Designing a minibinder against ribosome-binding factor A

The target is ribosome-binding factor A, a bacterial protein that helps the small ribosomal subunit mature, here from an unclassified member of the Elusimicrobiota.

Target sequence: MYSRNDRLKELYKELITRLLREVKDPGLTGFLTVTDLSLSVDRKTATVYYSILGSEAEREAAGKALLRAAPYLRVLLKKKVAVKVVPNIVFEYDETPRKASRIDELLNKLEQEKGA

The binder is a helical miniprotein of 85 residues, which starts as: SKEEERERILDEGQRAVARAIQVLYKYFDKTTEEEQDAALGDPYFRNFLLSFKALMDALKALDVKKTKKGTKDLKKNMDKFIASQ

The predicted pose of the binder on its target:
């Protein structure tokens, strides 16, 4: 049996992932994915963990773009759910930059190996 | 509709990439960078990474046909990698 917060976390994660494709902010370059979502105990804040595969500049620009988009995404989320309290959306970069860099390093090593 | 099917395919591809990243992060928590580099010689890890890259590229291009194929390939290779652990 899953708790109501666990079910809400999964619902919000799915909805926000879909809604993010509708964001047209030019700072959203690189490959953006939602990796996890944390919902506060009072359900007033949803922390969306995300990853950007791309340059440091692309990661920085995406963070600013997501900050700008968060209120708009909350409005869209409000239209999609039947809950009394719709959370504020806060974006947080998932893991240290090192884990994201490791994925890029491993992929580059594979491509160099195939290209050789 | 065609637009709804297109959206579903892209959604599924995006979710598969997100799951693959979580699998990689858990693997990184349990391994050293030396072990990860050595695992590039393991066909299970290699095929997982190759299909992950292919799907990511297809999604960047919004290529629905390649996304559908890449999603299938990534899910298969990811399951094989997890089972090999």
């Amino acid at each position: 049996m899953y708790s109501r917060n666990d079910r809400l976390k999964e619902l919000y994660k799915e909805l926000i992932t879909r809604l993010l494709r509708e964001v047209k902010d030019p700072g959203l370059t690189g490959f953006l994915t939602v990796t996890d979502l944390s919902l506060s105990v009072d359900r007033k804040t949803a922390t969306v963990y995300y990853s950007i595969l791309g340059s440091e500049a692309e990661r920085e620009a995406a963070g600013k773009a997501l900050l700008r988009a968060a209120p708009y995404l909350r409005v869209l989320l409000k239209k999609k759910v039947a809950v009394k309290v719709v959370p504020n959306i806060v974006f947080e970069y998932d893991e240290t930059p090192r884990k994201a860099s490791r994925i890029d390093e491993l992929l580059n090593k594979l491509e160099q190996e195939k290209g050789a | 509709s065609k637009e709804e099917e297109r959206e579903r395919i892209l959604d599924e591809g995006q979710r598969a990439v997100a799951r693959a990243i979580q699998v990689l992060y858990k693997y990184f928590d349990k391994t050293t960078e030396e072990e990860q580099d050595a695992a590039l010689g393991d066909p299970y890890f290699r095929n997982f990474l190759l299909s992950f890259k292919a799907l990511m590229d297809a999604l960047k291009a919004l290529d629905v046909k390649k996304t559908k194929k890449g999603t299938k390939d990534l899910k298969k290779n990811m399951d094989k990698f997890i089972a090999s652990q």

The site on the target includes a strand surface around F31, T33 and L53, a helix carrying R21, and a C-terminal helix where I103, L106, L107 and L110 lie among charged residues. The structures and binding effects described here, however plausible, are computed and have not been measured. Each variant is made from the best design so far, called the parent.

Do E33Y and M56I improve the fit to the target? No, predicted binding is about unchanged. In binder helix 2, Y33 keeps the backbone hydrogen bond and packing with target R102 but gives up the salt bridge to R98. It also removes a negative charge near target E105, which may offset that loss. In helix 3, I56 still touches target F31 but no longer reaches L53.

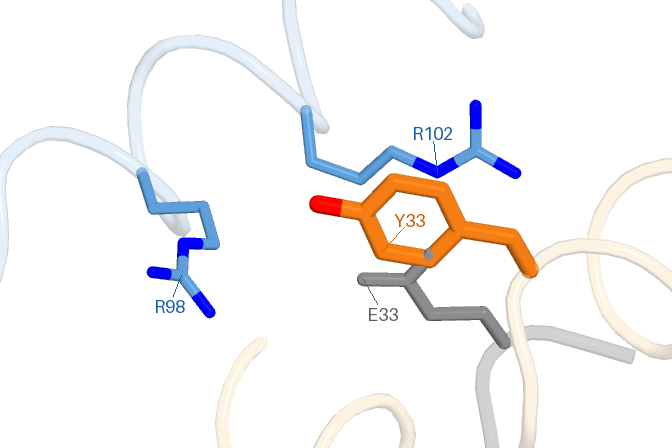
E33Y is shown with the old side chain in gray, the new one in orange, and target R98 and R102 in blue. In every panel, a dashed line is a polar contact in that particular model; only those that persist from model to model count as bonds in the text.

Are Q22E and L62G bad news for binding? No, the prediction is neither good nor bad. Position 22, in binder helix 1, goes from grazing target T35 to grazing T33 and V34, while loop position 62 has no lasting target contact in either form. Salt bridges from binder E7 and D11 to target R21 and R18, respectively, disappear at no evident cost.

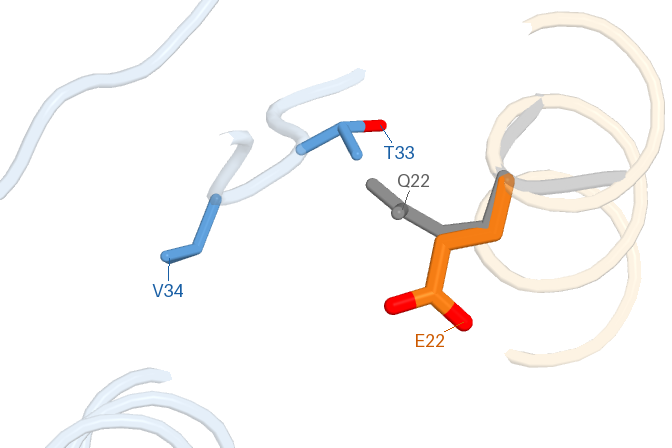
Q22E is shown near target T33 and V34, with the old binder laid onto the new pose.

Would the binder hold on more firmly with L40F and L50I? No, it is expected to hold about as firmly as before. In helix 2, F40 retains the leucine's contacts with target L106, K109 and L110 and extends to E113. In helix 3, I50 rests against target L110 as L50 does. Binder F45, R46 and L49 lose some packing, so the larger ring may simply redistribute contact.

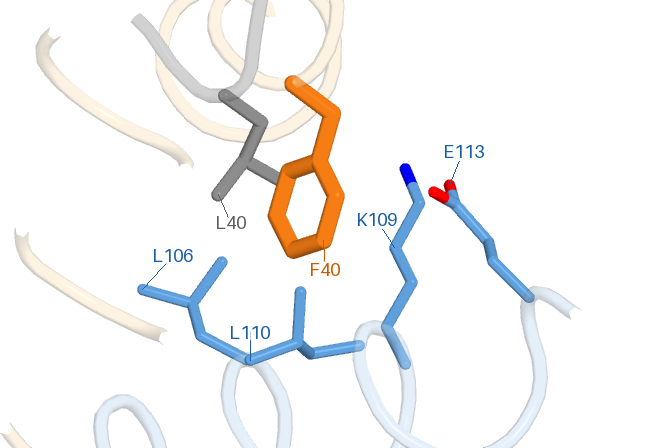
L40F is shown with target L106, K109, L110 and E113.

Do F28K and F45H make the surfaces more complementary? No, predicted binding worsens, and the variant cannot be placed reliably on the target. In the parent, F28 of helix 1 lies against target K99, R102, I103 and L106, and F45 of helix 3 also meets L106. Polar replacements probably cover this greasy patch poorly, and lysine would bring positive charge to a basic neighborhood, but neither mutation can be blamed alone.

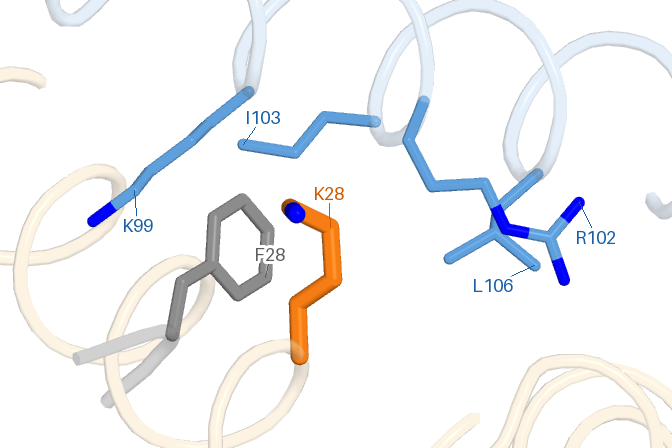
F28K is shown with target K99, R102, I103 and L106.

Do Q22K and E33D spell trouble for binding? No, the computed outcome is about the same. Binder K22 packs against target T35 and hydrogen-bonds to its backbone, but approaches the like charge of target K13. The shorter D33 moves the binder's salt bridge from target R98 to R102. These gains and losses may cancel.

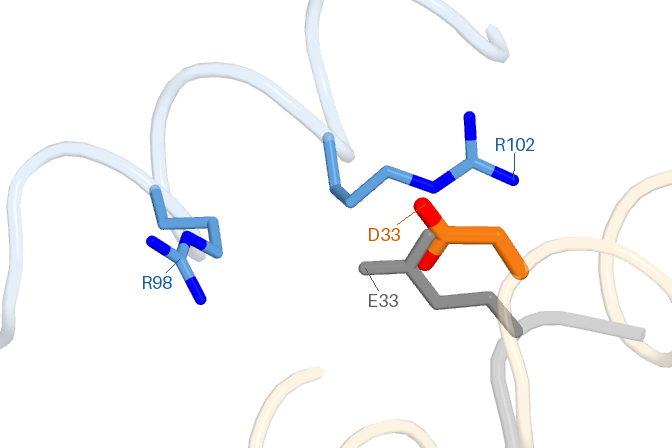
E33D is shown with target R98 and R102.

Would D11G tighten the binder's grip? No, the modelled grip stays much the same. Glycine removes this helix 1 position's salt bridges to target R18 and R21, and binder E7 also loses its bridge to R21. Either these exposed pairs contribute little, or new packing by binder R15, Q22 and Y25 compensates.

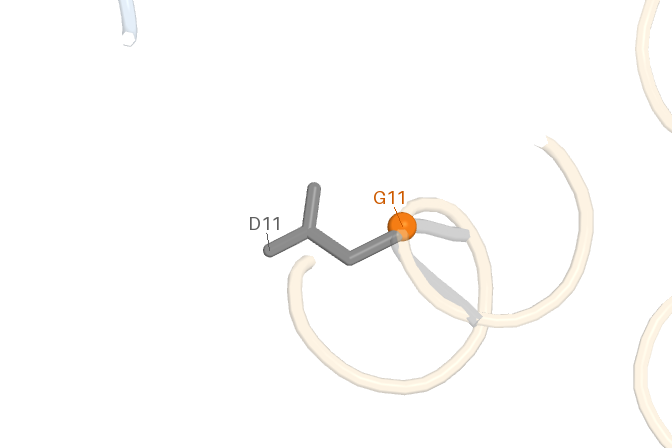
D11G is shown with the old binder laid onto the new pose and no target residue close enough to draw.

Does A18G improve the interface? No, predicted binding is essentially unchanged. In binder helix 1, A18 only brushes target T33 and V34, and glycine brushes those and T35. The alanine's methyl group seems to add little in this parent.

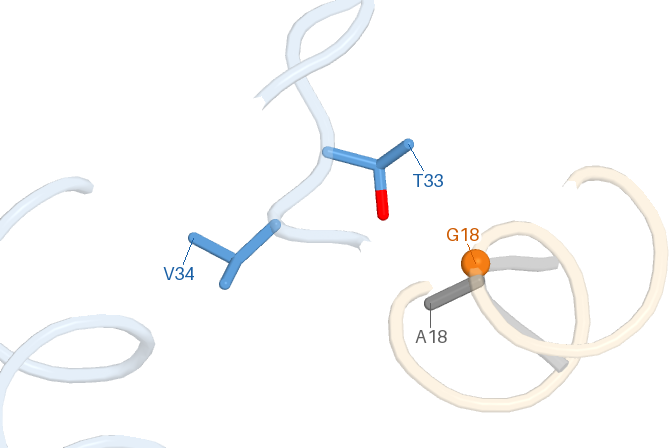
A18G is shown with target T33 and V34.

Is L24M bad news for the binder? No, it is predicted to be neutral. Both side chains reach from binder helix 1 to target I103, which suggests that either of these similarly sized hydrophobic residues will serve. The starting design is still the parent.

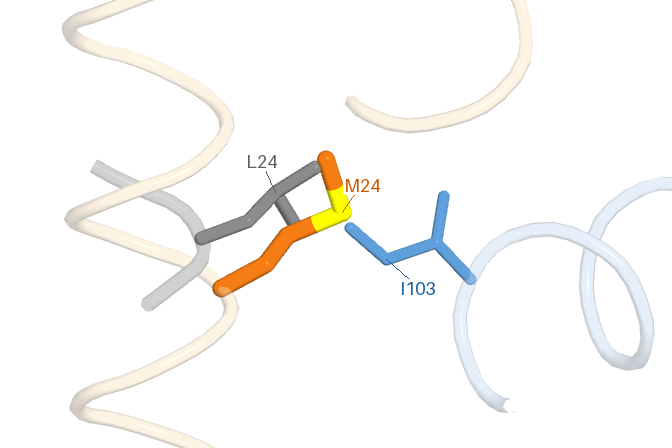
L24M is shown with target I103.

Would E12D and Q14Y give a firmer hold? Yes, the predicted hold is firmer, and this variant becomes the parent. In binder helix 1, Q14 only skims target T17, F31, L32 and T33, whereas Y14 settles against F31. Position 12 has no persistent contact before or after. Aromatic packing is a plausible explanation, though the mutations are not tested separately. Nearby, binder E7 loses its salt bridge to target R21, and binder R15 now lies against that arginine despite their shared charge.

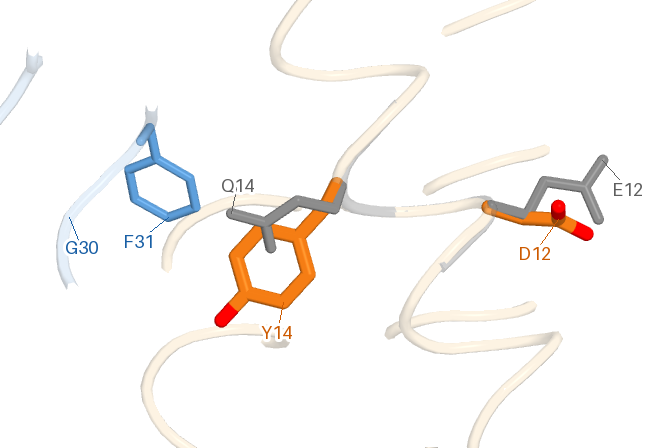
Q14Y and E12D are shown with target G30 and F31, with the old binder laid onto the new pose.

Do D11G and R15E improve complementarity with the target? Yes, predicted binding improves, and both are carried forward. Binder E15 replaces the repulsion between R15 and target R21 with a salt bridge. Position 11 gives up its own bridge to R21, but binder D12 gains one. Since D11G alone is neutral in the starting design, the charge reversal is the likelier cause, although the two may cooperate in this parent.

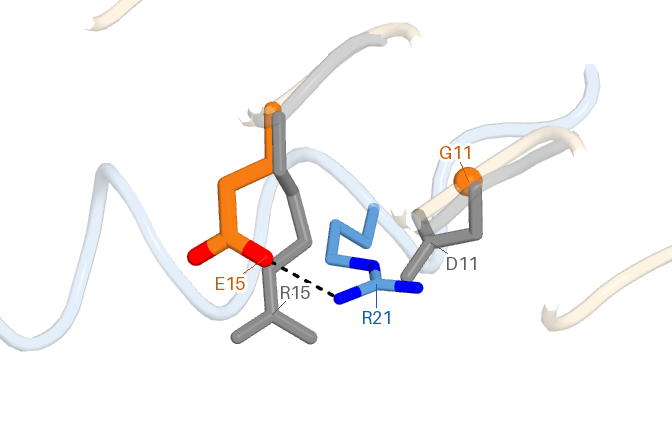
R15E and D11G are shown with target R21.

Is I21M bad news for binding? No, the prediction is good news, and this variant is the new parent. In binder helix 1, I21 touches target T33, L53 and I103, while M21 touches F31, T33 and L53. The flexible, unbranched methionine may follow the strand surface more closely. Backbone hydrogen bonds also appear between binder A18 and target T33, and between binder R8 and target R21.

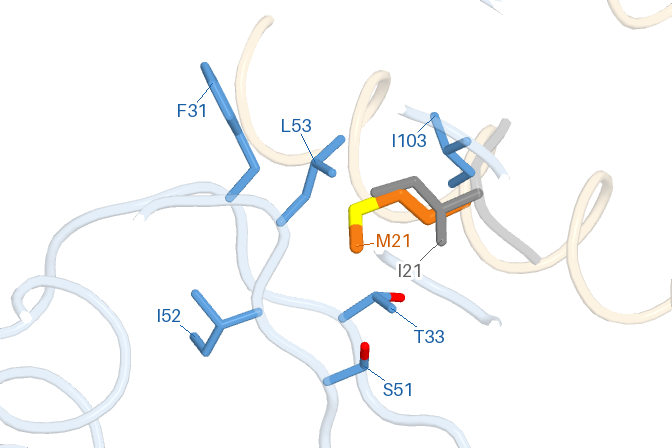
I21M is shown with target F31, T33, S51, I52, L53 and I103.

Would the binder hold more firmly with A18I? No, it is predicted to hold far less firmly. In the parent, A18 sits against target T33 and shares a backbone hydrogen bond with it. Isoleucine touches target F31, L32 and T33 but loses that bond. Links from binder R8 and D12 to target R21, and from binder Q22 to target V34, also vanish. With glycine tolerated earlier, the likely problem is bulk that pushes helix 1 out of position.

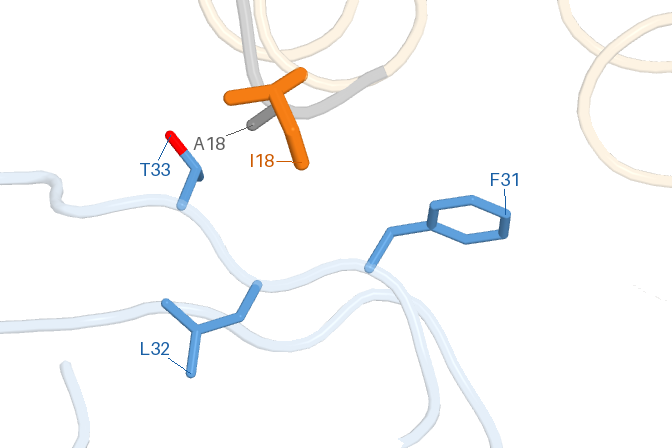
A18I is shown with target F31, L32 and T33.

Do L49V and F52N make for a better fit? No, predicted binding is far worse, and no dependable bound arrangement emerges. In the parent's helix 3, L49 covers target L107 and L110, while F52 spans target L53, I103 and L107. A shorter valine and a polar asparagine probably hollow out this hydrophobic center, though their separate effects are unknown.

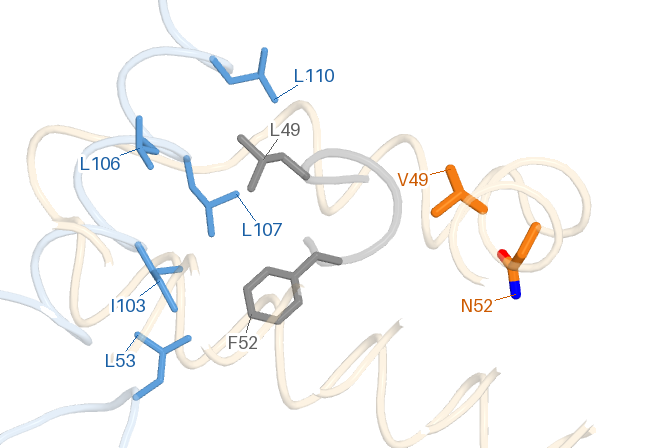
L49V and F52N are shown with target L53, I103, L106, L107 and L110, with the variant laid onto the earlier design's pose.

Does Q36E harm binding? No, it is expected neither to harm nor to help. In binder helix 2, a hydrogen bond to target R102 gives way to salt bridges with R98 and R102. The charges match, but the cost of drawing them out of water may absorb the benefit.

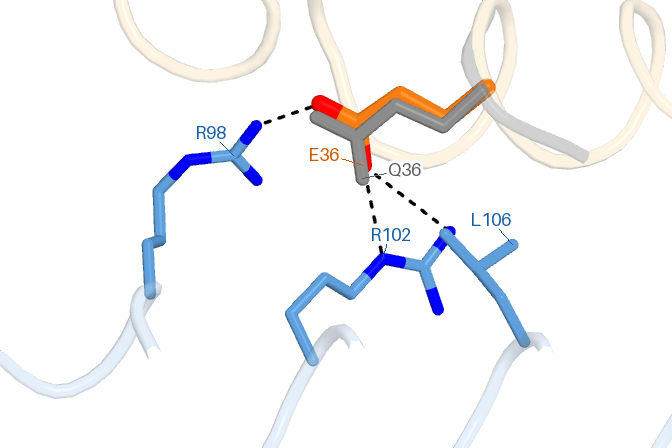
Q36E is shown with target R98, R102 and L106.

Would D37Y strengthen the hold on the target? No, the computed hold is about as firm as before. This helix 2 position trades salt bridges with target R102 and K109 for a hydrogen bond to E105 and packing against L106, while still touching K109. The ring's contacts apparently make up for the lost charge.

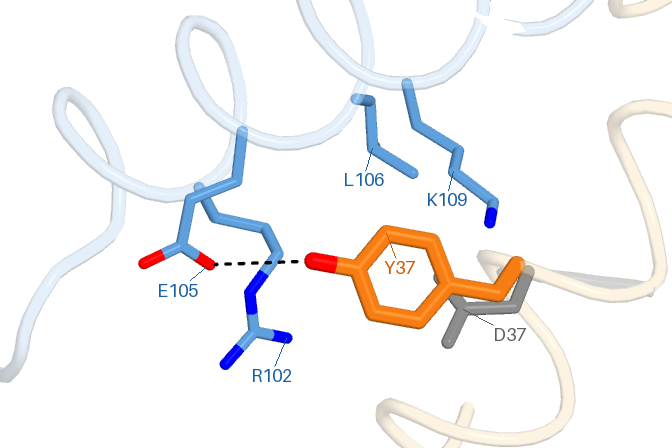
D37Y is shown with target R102, E105, L106 and K109.

Do E7F and L49Y improve the match between the surfaces? No, modelled binding worsens. In binder helix 1, F7 leans on target K24, which E7 hardly reaches. Binder Y49 keeps contact with target L107 and L110, adds I103 and L106, and hydrogen-bonds to the I103 backbone. However, binder M21 loses target L53, binder R46 loses L110, and binder Y25 loses its bond to the target's A100 backbone. Tyrosine may crowd the interface, but E7F could also contribute.

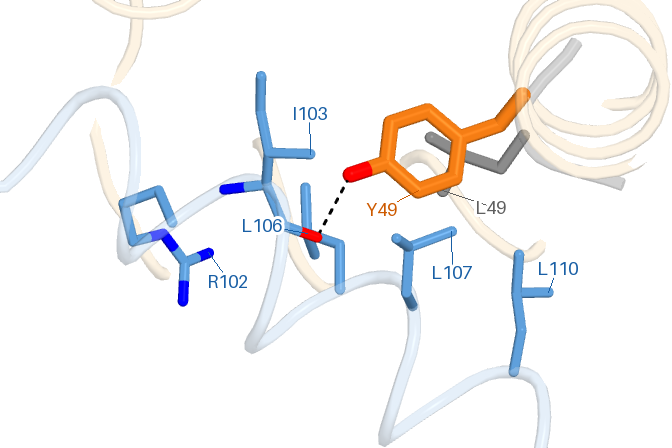
L49Y is shown with target R102, I103, L106, L107 and L110.

Are E7D and R19H bad news for binding? No, they are predicted to make little difference, so the parent stays. In binder helix 1, E7 and R19 only graze target K24 and E14, respectively, and their shorter replacements make no stable contact. There seems to be little to lose here.

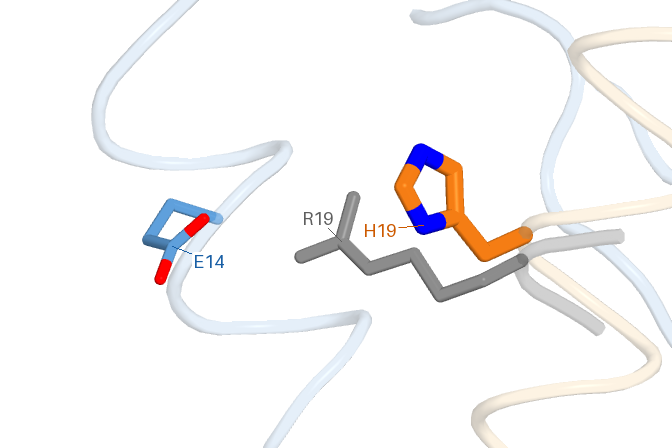
R19H is shown with target E14.

The best design overall is the variant that adds I21M to E12D, Q14Y, D11G and R15E. All of these mutations lie in helix 1. It is predicted to bind far better than the start, and its interface is modelled with confidence.

Final sequence: SKEEERERILGDGYEAVARAMQVLYKYFDKTTEEEQDAALGDPYFRNFLLSFKALMDALKALDVKKTKKGTKDLKKNMDKFIASQ

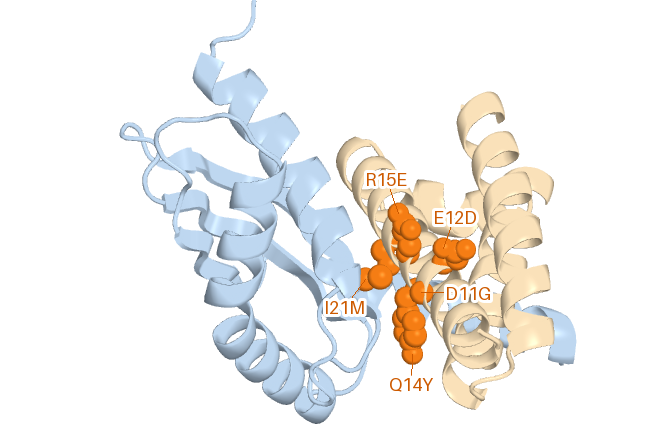
The whole final complex is shown with the target in pale blue, the binder in pale orange, and the side chains that differ from the start as orange spheres.

The predictions favor a binder that covers the target's C-terminal helix with hydrophobic side chains, supplied here by binder L24, Y25, F28, L40, L49, L50 and F52. Hydrophobic swaps at binder positions 24, 40 and 50 are tolerated. Over target F31 and the neighboring strand surface, the favored design has an aromatic residue at 14, a flexible methionine at 21 and a small residue at 18, alongside binder V17, M56 and L59. Opposite target R21, it has acidic residues at 12 and 15.

The predictions argue against isoleucine-like bulk at binder position 18 and, less directly, positive charge at 15. Paired mutations also caution against making binder F28, F45 or F52 polar, or changing the size of L49. The polar contacts at binder positions 33, 36 and 37 can be rearranged with little predicted effect, and added contacts offer no assurance of improvement, especially when they displace existing ones.